# Mutating a nanobody against a hydrogenase maturation protease

The target was a hydrogenase maturation protease from Betaproteobacteria: MVAARILCIGNRFVGGDDFGPRVYDTLAGMERPADVEIVDGGLAGLNLLRFLEDGRPVVFVDAVSGFASIGEITVIDGDTVARQTNGSFGHEAGLPFLLSVLPAVVDNPPPRIRLVGCEGGASDGAVLDAARLSLQLALEAG

The starting nanobody, numbered sequentially like the target, was: QVQLVESGGGLVQPGRSLRLSCAASGYTVRTGMLAWYRQAPGKQRELVASIFSSGSTVYADSVKGRFTISRDNGKNTVYLQMNSLKPEDTAVYYCNVDVGKYWGQGTQVTVSS

Folding the sequences together gives this model.
């Protein structure tokens, strides 16, 4: 039974948009609670809806712009993400669109959503810190 | 066997300070993933503060500027300095290491006039 999910977003082949994929790879190599599901979410299309339909908390991991200092990790509430323009995140038609349509396309109340973001290019240390922070936020569900 | 023992909680008036301690045994604080969580009555558990092996820290927005997480590697102990306490900070505070694997018993913090 899944208690929480971490959905990593980005394009692993594009510098500056590979933060989420790098965090995914890091999480996949870590020991973690069996009830926390880690997902390589790609470019955050409607294909992710199945992970958002059961009301369990979700932590997104994605590159961000306009939220923090370069290289800094930040946590952003899901409602704030949903209100952003496409330019605030590392890819087009990504998380803001998905989260803005979520109430209209799922029957259950939307899950608690937060995003762990990194401003600009992420160092290996920032990637590790983001992986750990994502797990720490997921543990609020326990 | 890993054991975590929290201390330093209590009843204090708004605006005062408390320092929580989490003494670890069987787990090395220097290299660990260290966090404080809190849970108020009727609410979900929330992450309050984290400190990473690099020394980098993260705080919940509600406590930024007022709370400081730290560690003393020589005493194998994690601290949470809580300044400018508010009634909203009332909760049981839990020390956690190894990303949810080991938890302390909790220490009650009550902020009330």
């Amino acid at each position: 039974m899944v208690a929480a999910r971490i959905l990593c977003i980005g394009n692993r082949f594009v510098g500056g948009d590979d933060f989420g994929p790098r965090v995914y790879d890091t999480l996949a190599g870590m020991e973690r609670p069996a009830d926390v599901e880690i997902v390589d979410g790609g470019l955050a299309g409607l294909n992710l809806l199945r992970f958002l339909e059961d009301g369990r908390p979700v932590v997104f991991v994605d590159a961000v712009s306009g939220f923090a200092s370069i290289g800094e990790i930040t946590v952003i509430d899901g409602d704030t993400v949903a209100r952003q323009t496409n330019g605030s995140f590392g890819h087009e038609a990504g998380l803001p669109f998905l989260l803005s349509v979520l109430p209209a396309v799922v029957d259950n109340p939307p899950p608690r959503i937060r995003l762990v973001g990194c401003e600009g290019g992420a160092s290996d240390g920032a990637v590790l810190d983001a992986a750990r922070l994502s797990l720490q936020l997921a543990l609020e569900a326990g | 066997q890993v054991q975590l023992v929290e201390s330093g909680g209590g009843l204090v008036q708004p605006g005062r300070s408390l320092r929580l301690s989490c003494a670890a045994s069987g787990y090395t604080v220097r290299t660990g993933m260290l966090a404080w969580y809190r849970q108020a009555p009727g609410k979900q558990r929330e992450l309050v503060a984290s400190i990473f092996s690099s020394g980098s820290t993260v705080y919940a927005d509600s406590v930024k500027g007022r709370f400081t997480i730290s560690r003393d590697n020589g005493k194998n102990t994690v601290y949470l300095q809580m300044n400018s306490l508010k009634p909203e900070d009332t909760a049981v505070y839990y020390c956690n290491v190894d990303v949810g694997k080991y938890w302390g018993q909790g220490t009650q913090v009550t902020v009330s006039s």

All structures and effects on binding described here are a structure prediction model's estimates, presumably sensible but never measured.

## 1. Ala35→Gly and Phe52→Gly

Ala35→Gly in CDR1 and Phe52→Gly in CDR2 together ranked worse than the starting sequence. Ala35 had grazed the target's Gln136 and Phe52 had rested against its Asp129, but the glycines kept little of this contact. The binder shifted, gaining some contacts while its framework residues Tyr37 and Arg45 lost their hydrogen bonds to the target backbone at Gln136 and Leu139. The starting design remained the parent sequence, the base for further mutations.

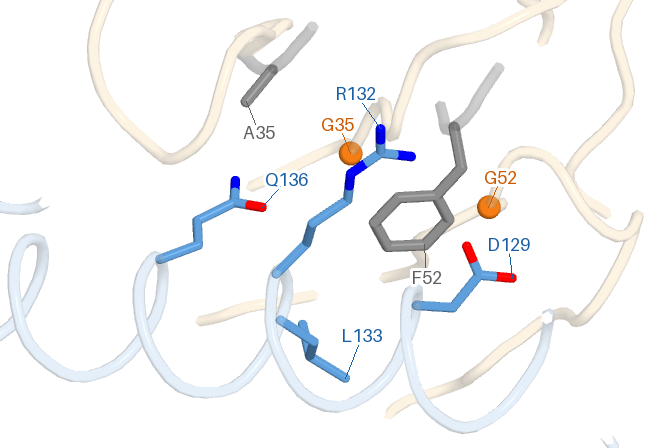
Phe52→Gly and Ala35→Gly, with old side chains in gray, new ones in orange, and target residues Asp129, Arg132, Leu133 and Gln136 in blue. In every panel, a dashed line is a polar contact in that particular model; some don't hold up in repeat predictions, and the text doesn't count them.

## 2. Leu34→Asp, Ser50→Gln and Ser53→Gly

Predicted affinity decreased sharply with Leu34→Asp in CDR1 plus Ser50→Gln and Ser53→Gly in CDR2. Ser50 had hydrogen-bonded to the target's Gln136, whereas Leu34 and Ser53 had only brushed the target. The model could not place the variant reliably. A longer side chain at 50 may have spoiled that bond, although the other mutations could also have contributed.

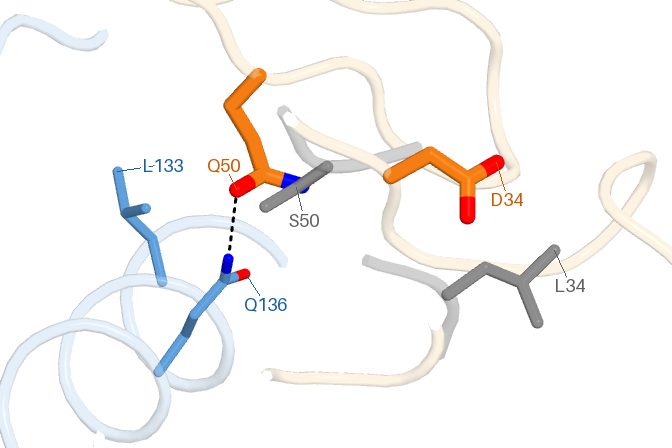
Ser50→Gln and Leu34→Asp beside target residues Leu133 and Gln136.

## 3. Ser50→Gly, Phe52→Ile and Ser53→Thr

The CDR2 mutations Ser50→Gly, Phe52→Ile and Ser53→Thr ranked far lower than the parent sequence, and no dependable binding mode emerged. Glycine removed the hydroxyl that had bonded to target Gln136, while isoleucine replaced the flat ring lying on target Asp129 with a branched chain. Either could have unsettled the loop's fit.

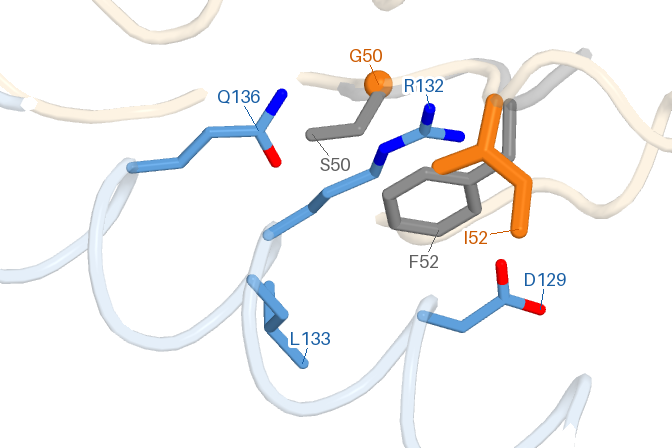
Phe52→Ile and Ser50→Gly, overlaid on the parent pose, with target Asp129, Arg132, Leu133 and Gln136.

## 4. Ser50→Gly and Ser54→Thr

With Ser50→Gly and Ser54→Thr in CDR2, the nanobody was much less likely to bind, by the model. Ser54 had only skimmed target Asp129, and threonine preserved its hydroxyl. Losing the bond from Ser50 to target Gln136 seemed the likelier cause, but the complex was too uncertain to confirm this.

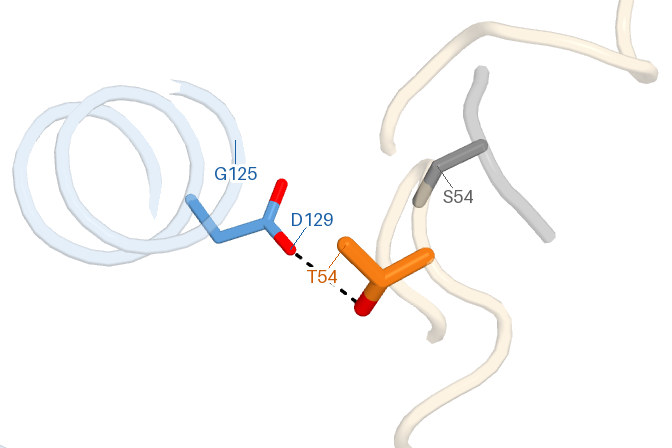
Ser54→Thr near the target's Gly125 and Asp129.

## 5. Ser50→Asn, Val58→Thr and Lys101→Arg

This step combined Ser50→Asn and Val58→Thr in CDR2 with Lys101→Arg in CDR3, and it ranked far worse. Each mutation looked conservative, yet each altered a working contact: Ser50's bond to target Gln136, Val58's hydrophobic packing against target Leu133, and Lys101's salt bridge with target Glu31. Without a trustworthy structure, their effects could not be traced.

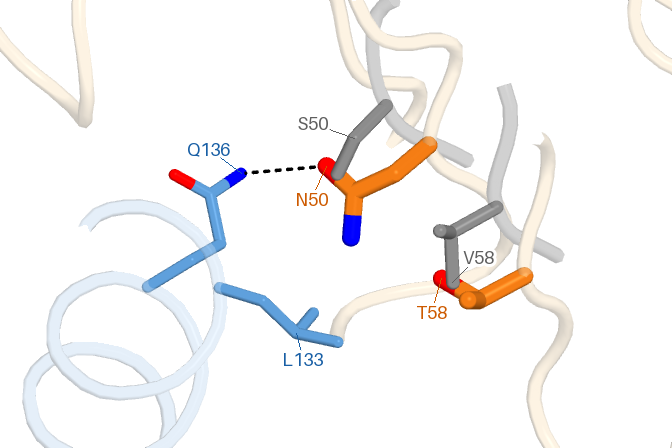
Val58→Thr and Ser50→Asn with target Leu133 and Gln136.

## 6. Ser50→Ala and Gly100→Tyr

Pairing Ser50→Ala in CDR2 with Gly100→Tyr in CDR3 decreased predicted affinity. Where Gly100 had scarcely reached target Leu139, tyrosine lay against the target's Gln136, Leu139 and Glu140 and hydrogen-bonded to the Glu140 backbone. Alanine, however, could not bond to Gln136, and the binder moved, breaking the bonds from its Tyr37 and Arg45 to the target backbone. The added packing apparently did not repay those losses.

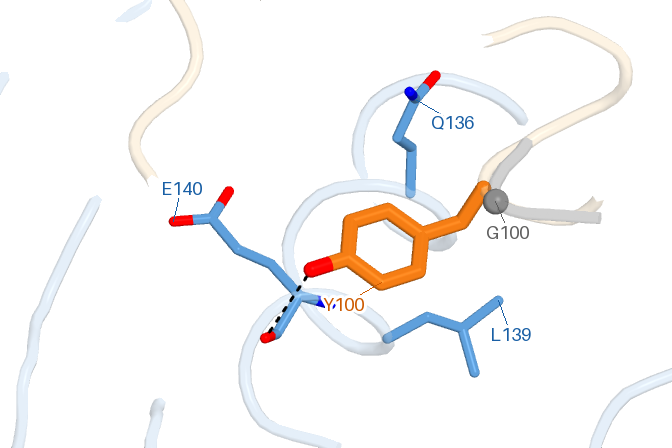
Gly100→Tyr, with the parent binder overlaid on the new pose, beside target Gln136, Leu139 and Glu140.

## 7. Met33→Trp, Phe52→Trp and Ser53→Asp

The variant carrying Met33→Trp in CDR1 with Phe52→Trp and Ser53→Asp in CDR2 ranked much lower. Met33 and Phe52 had sat against Arg132 and Asp129 on a target helix, but the new design found no convincing placement. The tryptophans may have been too bulky, and the new aspartate may have been repelled by Asp129.

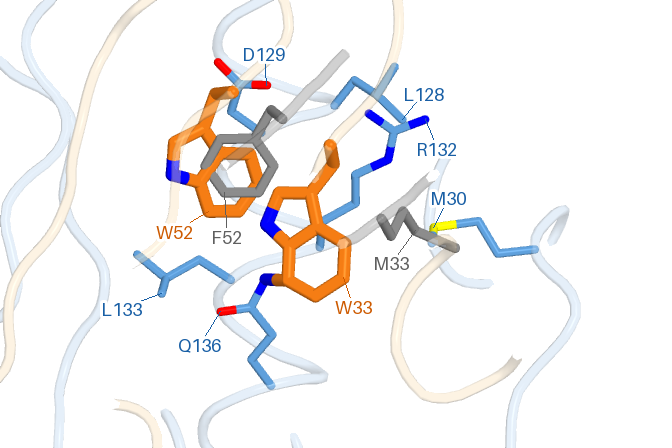
Phe52→Trp and Met33→Trp among target residues including Asp129, Arg132, Leu133 and Gln136.

## 8. Phe52→Lys and Val99→Leu

A large decrease in predicted affinity followed Phe52→Lys in CDR2 and Val99→Leu in CDR3. Lysine might have seemed a natural partner for target Asp129, but the model gave no reliable complex to support such a salt bridge. Losing the ring's packing surface may have hurt, as may enlarging Val99, which had nestled against target Leu135.

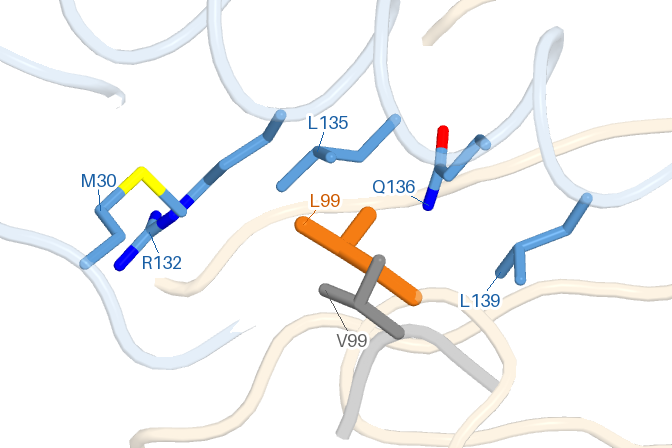
Val99→Leu, overlaid on the parent pose, with target Met30, Arg132, Leu135, Gln136 and Leu139.

## 9. Thr28→Asp and Phe52→Pro

Thr28→Asp in CDR1 and Phe52→Pro in CDR2 ranked better, and both entered the parent sequence. Position 28 made no lasting target contact before or after. Proline kept the packing against target Asp129, the backbone of binder Gly55 gained a hydrogen bond to that residue, and binder Met33 reached target Leu133. Proline's rigid ring may have shaped the loop favorably, though this step did not separate the two mutations.

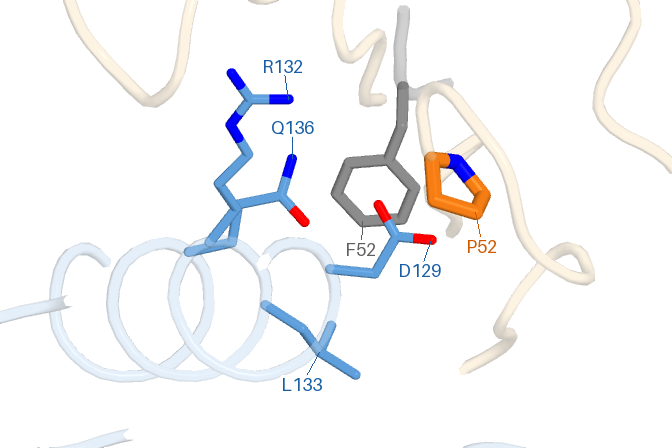
Phe52→Pro facing target Asp129, Arg132, Leu133 and Gln136.

## 10. Thr31→Asp and Pro52→Phe

Predicted affinity was essentially unchanged by Thr31→Asp in CDR1 and the reversion Pro52→Phe. Unlike threonine, Asp31 lightly touched target Arg132, and phenylalanine spread across the target's Asp129, Arg132 and Leu133. In exchange, binder Gly55 lost its bond to Asp129 and binder Met33 lost its packing against target Gln136. Gains and losses seemed to cancel, and the parent sequence kept Thr31 and Pro52.

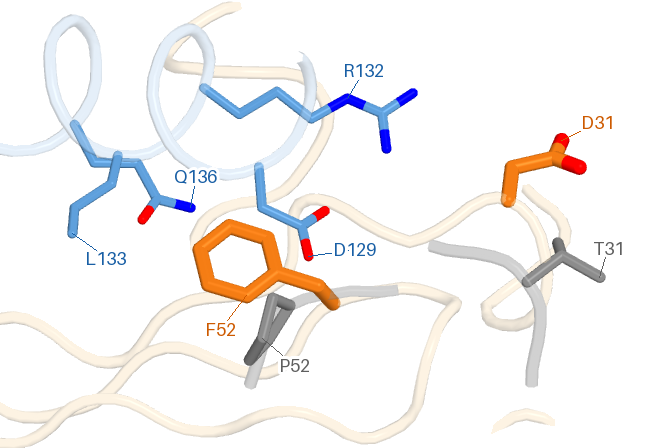
Pro52→Phe and Thr31→Asp with target Asp129, Arg132, Leu133 and Gln136.

## 11. Ser54→Thr, Val58→Ala and Gly100→Arg

By the model, Ser54→Thr and Val58→Ala in CDR2 with Gly100→Arg in CDR3 made binding far less likely. In the parent sequence, Ser54 now hydrogen-bonded to target Asp129, an arrangement that an extra methyl group could disturb. Alanine offered target Leu133 less hydrophobic surface, and arginine added bulk and charge near target Leu139. These remained possible causes only, since the variant's placement was unresolved.

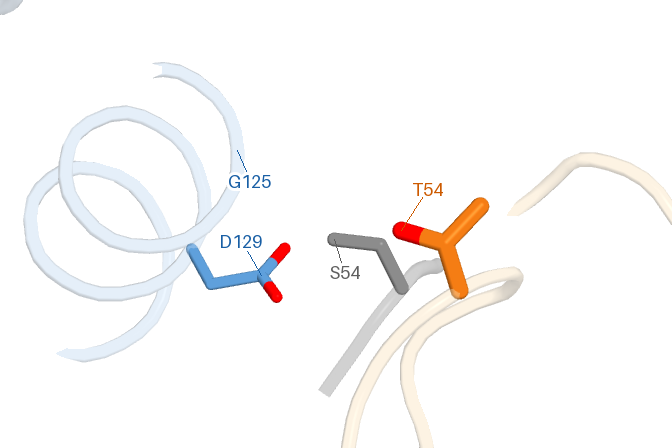
Ser54→Thr, overlaid on the parent pose, near target Gly125 and Asp129.

## 12. Leu34→Tyr, Ala35→Gly and Ser54→Asn

Leu34→Tyr and Ala35→Gly in CDR1, together with Ser54→Asn in CDR2, ranked far worse and gave no credible complex. Both CDR1 residues had made only glancing contact with target Gln136, so any harm there may have come through the nanobody's own fold. Asparagine may also have failed to reproduce serine's bond to target Asp129.

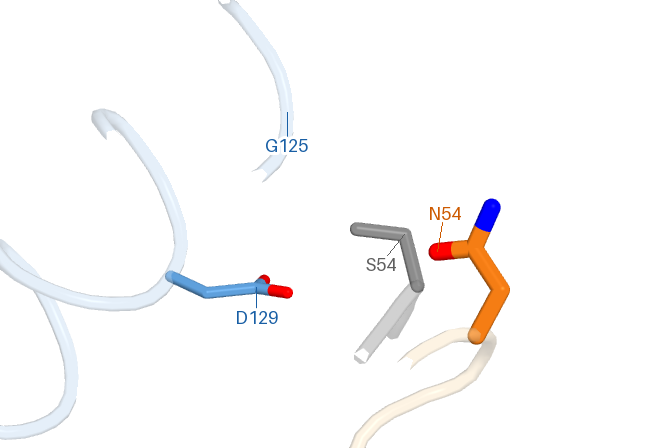
Ser54→Asn, superimposed on the parent pose, with target Gly125 and Asp129.

## 13. Ser50→Gly, Gly55→Asn and Ser56→Lys

Changing CDR2 through Ser50→Gly, Gly55→Asn and Ser56→Lys greatly decreased predicted affinity. Ser56 had lain just within reach of target Glu72, so lysine offered a complementary charge, but the model settled on no clear arrangement. The hydroxyl serving target Gln136 was again missing, and replacing flexible Gly55 may have strained the backbone that bonded to target Asp129.

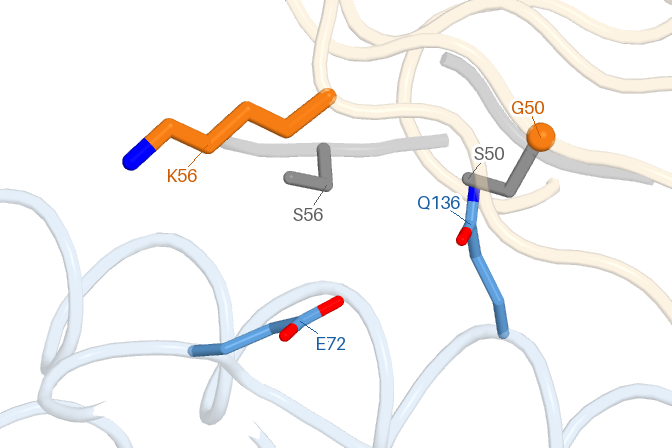
Ser56→Lys and Ser50→Gly, overlaid on the parent pose, with target Glu72 and Gln136.

## 14. Pro52→Val and Ser53→Gly

The CDR2 pair Pro52→Val and Ser53→Gly ranked far lower. Valine still leaned on target Asp129, and the binder backbone at 53 and 54 gained hydrogen bonds to it. Yet the nanobody shifted, so that its Tyr37 and Arg45 lost their bonds to the target backbone and its Leu47 left target Leu137. The new loop contacts apparently came at the expense of more valuable framework ones.

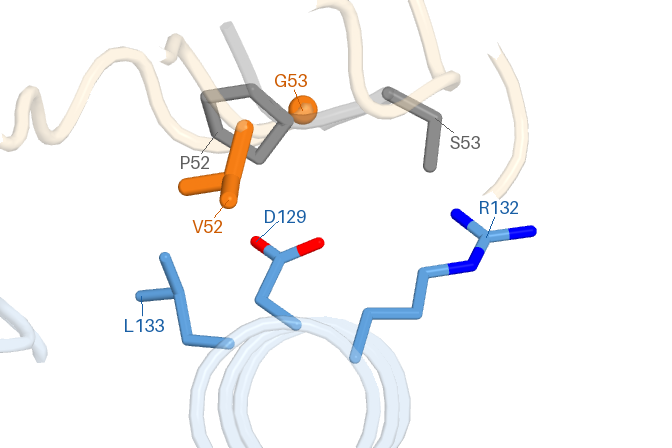
Pro52→Val and Ser53→Gly beside target Asp129, Arg132 and Leu133.

## 15. Ser50→Tyr and Ser54→Asp

The model judged binding much less likely after Ser50→Tyr and Ser54→Asp in CDR2. These serines had hydrogen-bonded to the target's Gln136 and Asp129, respectively. Tyrosine was probably too large for the first site, and aspartate would have faced a like charge at the second, though no reliable structure was available to check.

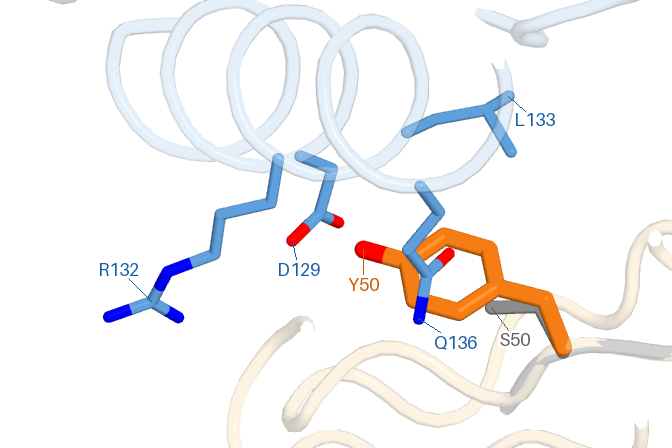
Ser50→Tyr, overlaid on the parent pose, with target Asp129, Arg132, Leu133 and Gln136.

## 16. Met33→Tyr, Pro52→Asn and Ser54→Arg

Met33→Tyr in CDR1 with Pro52→Asn and Ser54→Arg in CDR2 ranked much worse, leaving the binder's position uncertain. Flexible Met33 had fitted against the target's Arg132, Leu133 and Gln136, which a stiff ring might not manage. The other mutations replaced residues that had packed against and hydrogen-bonded to target Asp129.

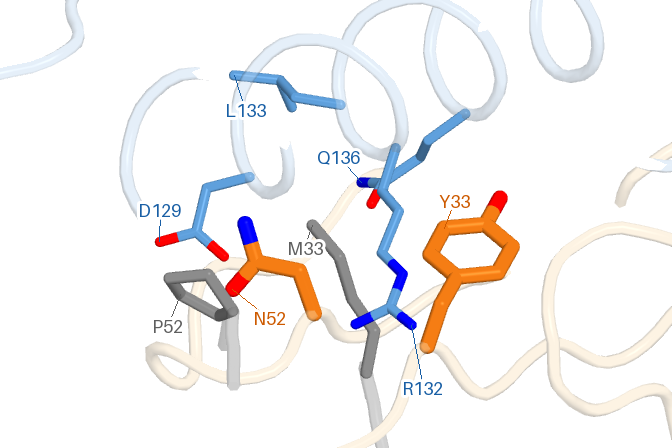
Met33→Tyr and Pro52→Asn near target Asp129, Arg132, Leu133 and Gln136.

## 17. Thr31→Asp, Leu34→Gly and Pro52→Phe

Predicted affinity increased with Thr31→Asp and Leu34→Gly in CDR1 plus Pro52→Phe in CDR2, and all three were kept. Asp31 brushed target Arg132 and Phe52 covered target Asp129 and Leu133, while binder Ser54 and Gly55 gave up their bonds to Asp129.

Step 10 had tested the same design without Leu34→Gly and found no clear change, so that mutation made the difference in this background. The contacts did not explain why, since glycine, like leucine, only grazed target Gln136. An indirect effect on the shape of CDR1 was one possibility.

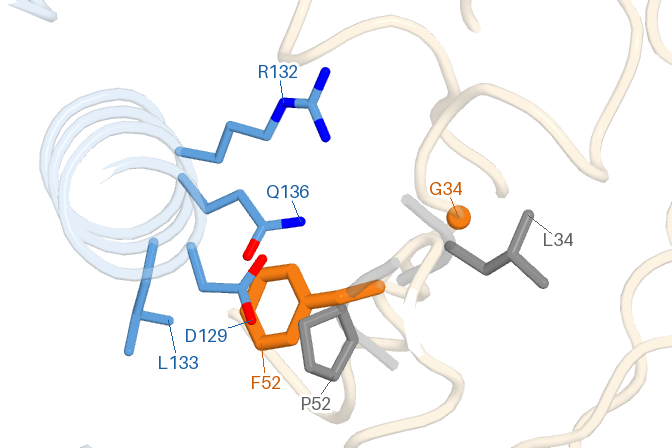
Pro52→Phe and Leu34→Gly with target Asp129, Arg132, Leu133 and Gln136.

## The final design and what the target wants

The design from step 17 was the best overall and ranked far better than the start: QVQLVESGGGLVQPGRSLRLSCAASGYDVRDGMGAWYRQAPGKQRELVASIFSSGSTVYADSVKGRFTISRDNGKNTVYLQMNSLKPEDTAVYYCNVDVGKYWGQGTQVTVSS

It carried Thr28→Asp, Thr31→Asp and Leu34→Gly, with position 52 back at phenylalanine, and its interface was predicted with confidence. All three net mutations lay in CDR1 and had little or no direct contact with the target.

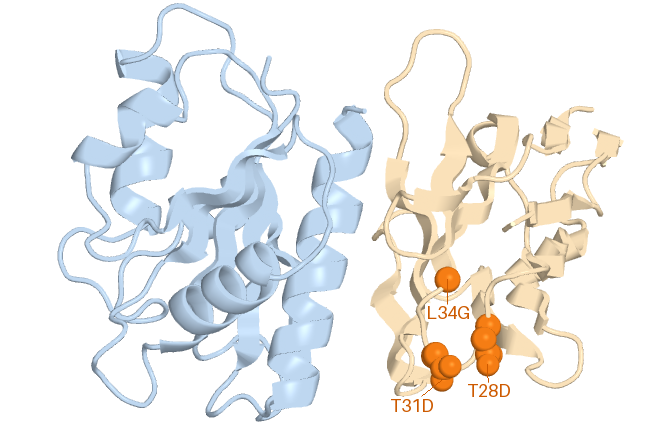
The whole final complex, with the target in pale blue, the binder in pale orange, and side chains that differ from the start as orange spheres.

The predictions favored a binder that held the target helix from Asp129 to Glu140 with both its framework and its loops. In the framework, Tyr37 and Arg45 supplied hydrogen bonds to the target backbone at Gln136 and Leu139. Hydrophobic Leu47 lay against target Gln136, Leu137 and Glu140, and binder Gln44 also met Glu140.

In the loops, the model preferred a small hydroxyl side chain, Ser50, opposite target Gln136. Every variant that replaced it ranked lower, although each carried other mutations too. Medium-sized hydrophobic residues provided packing: Met33 against target Arg132 and Gln136, Val58 against target Leu133, and Val99 against target Arg132 and Leu135. Lys101 supplied a positive charge for target Glu31. Phenylalanine or proline suited position 52, over target Asp129, and glycine was favored over leucine at 34 in the final background.

The predictions argued against combinations that placed large aromatics at 33 or 50, put polar residues at 52, or replaced Ser54. They also disfavored new loop contacts that came with a displaced framework: whenever the binder shifted and its Tyr37 and Arg45 let go of the target backbone, predicted affinity decreased.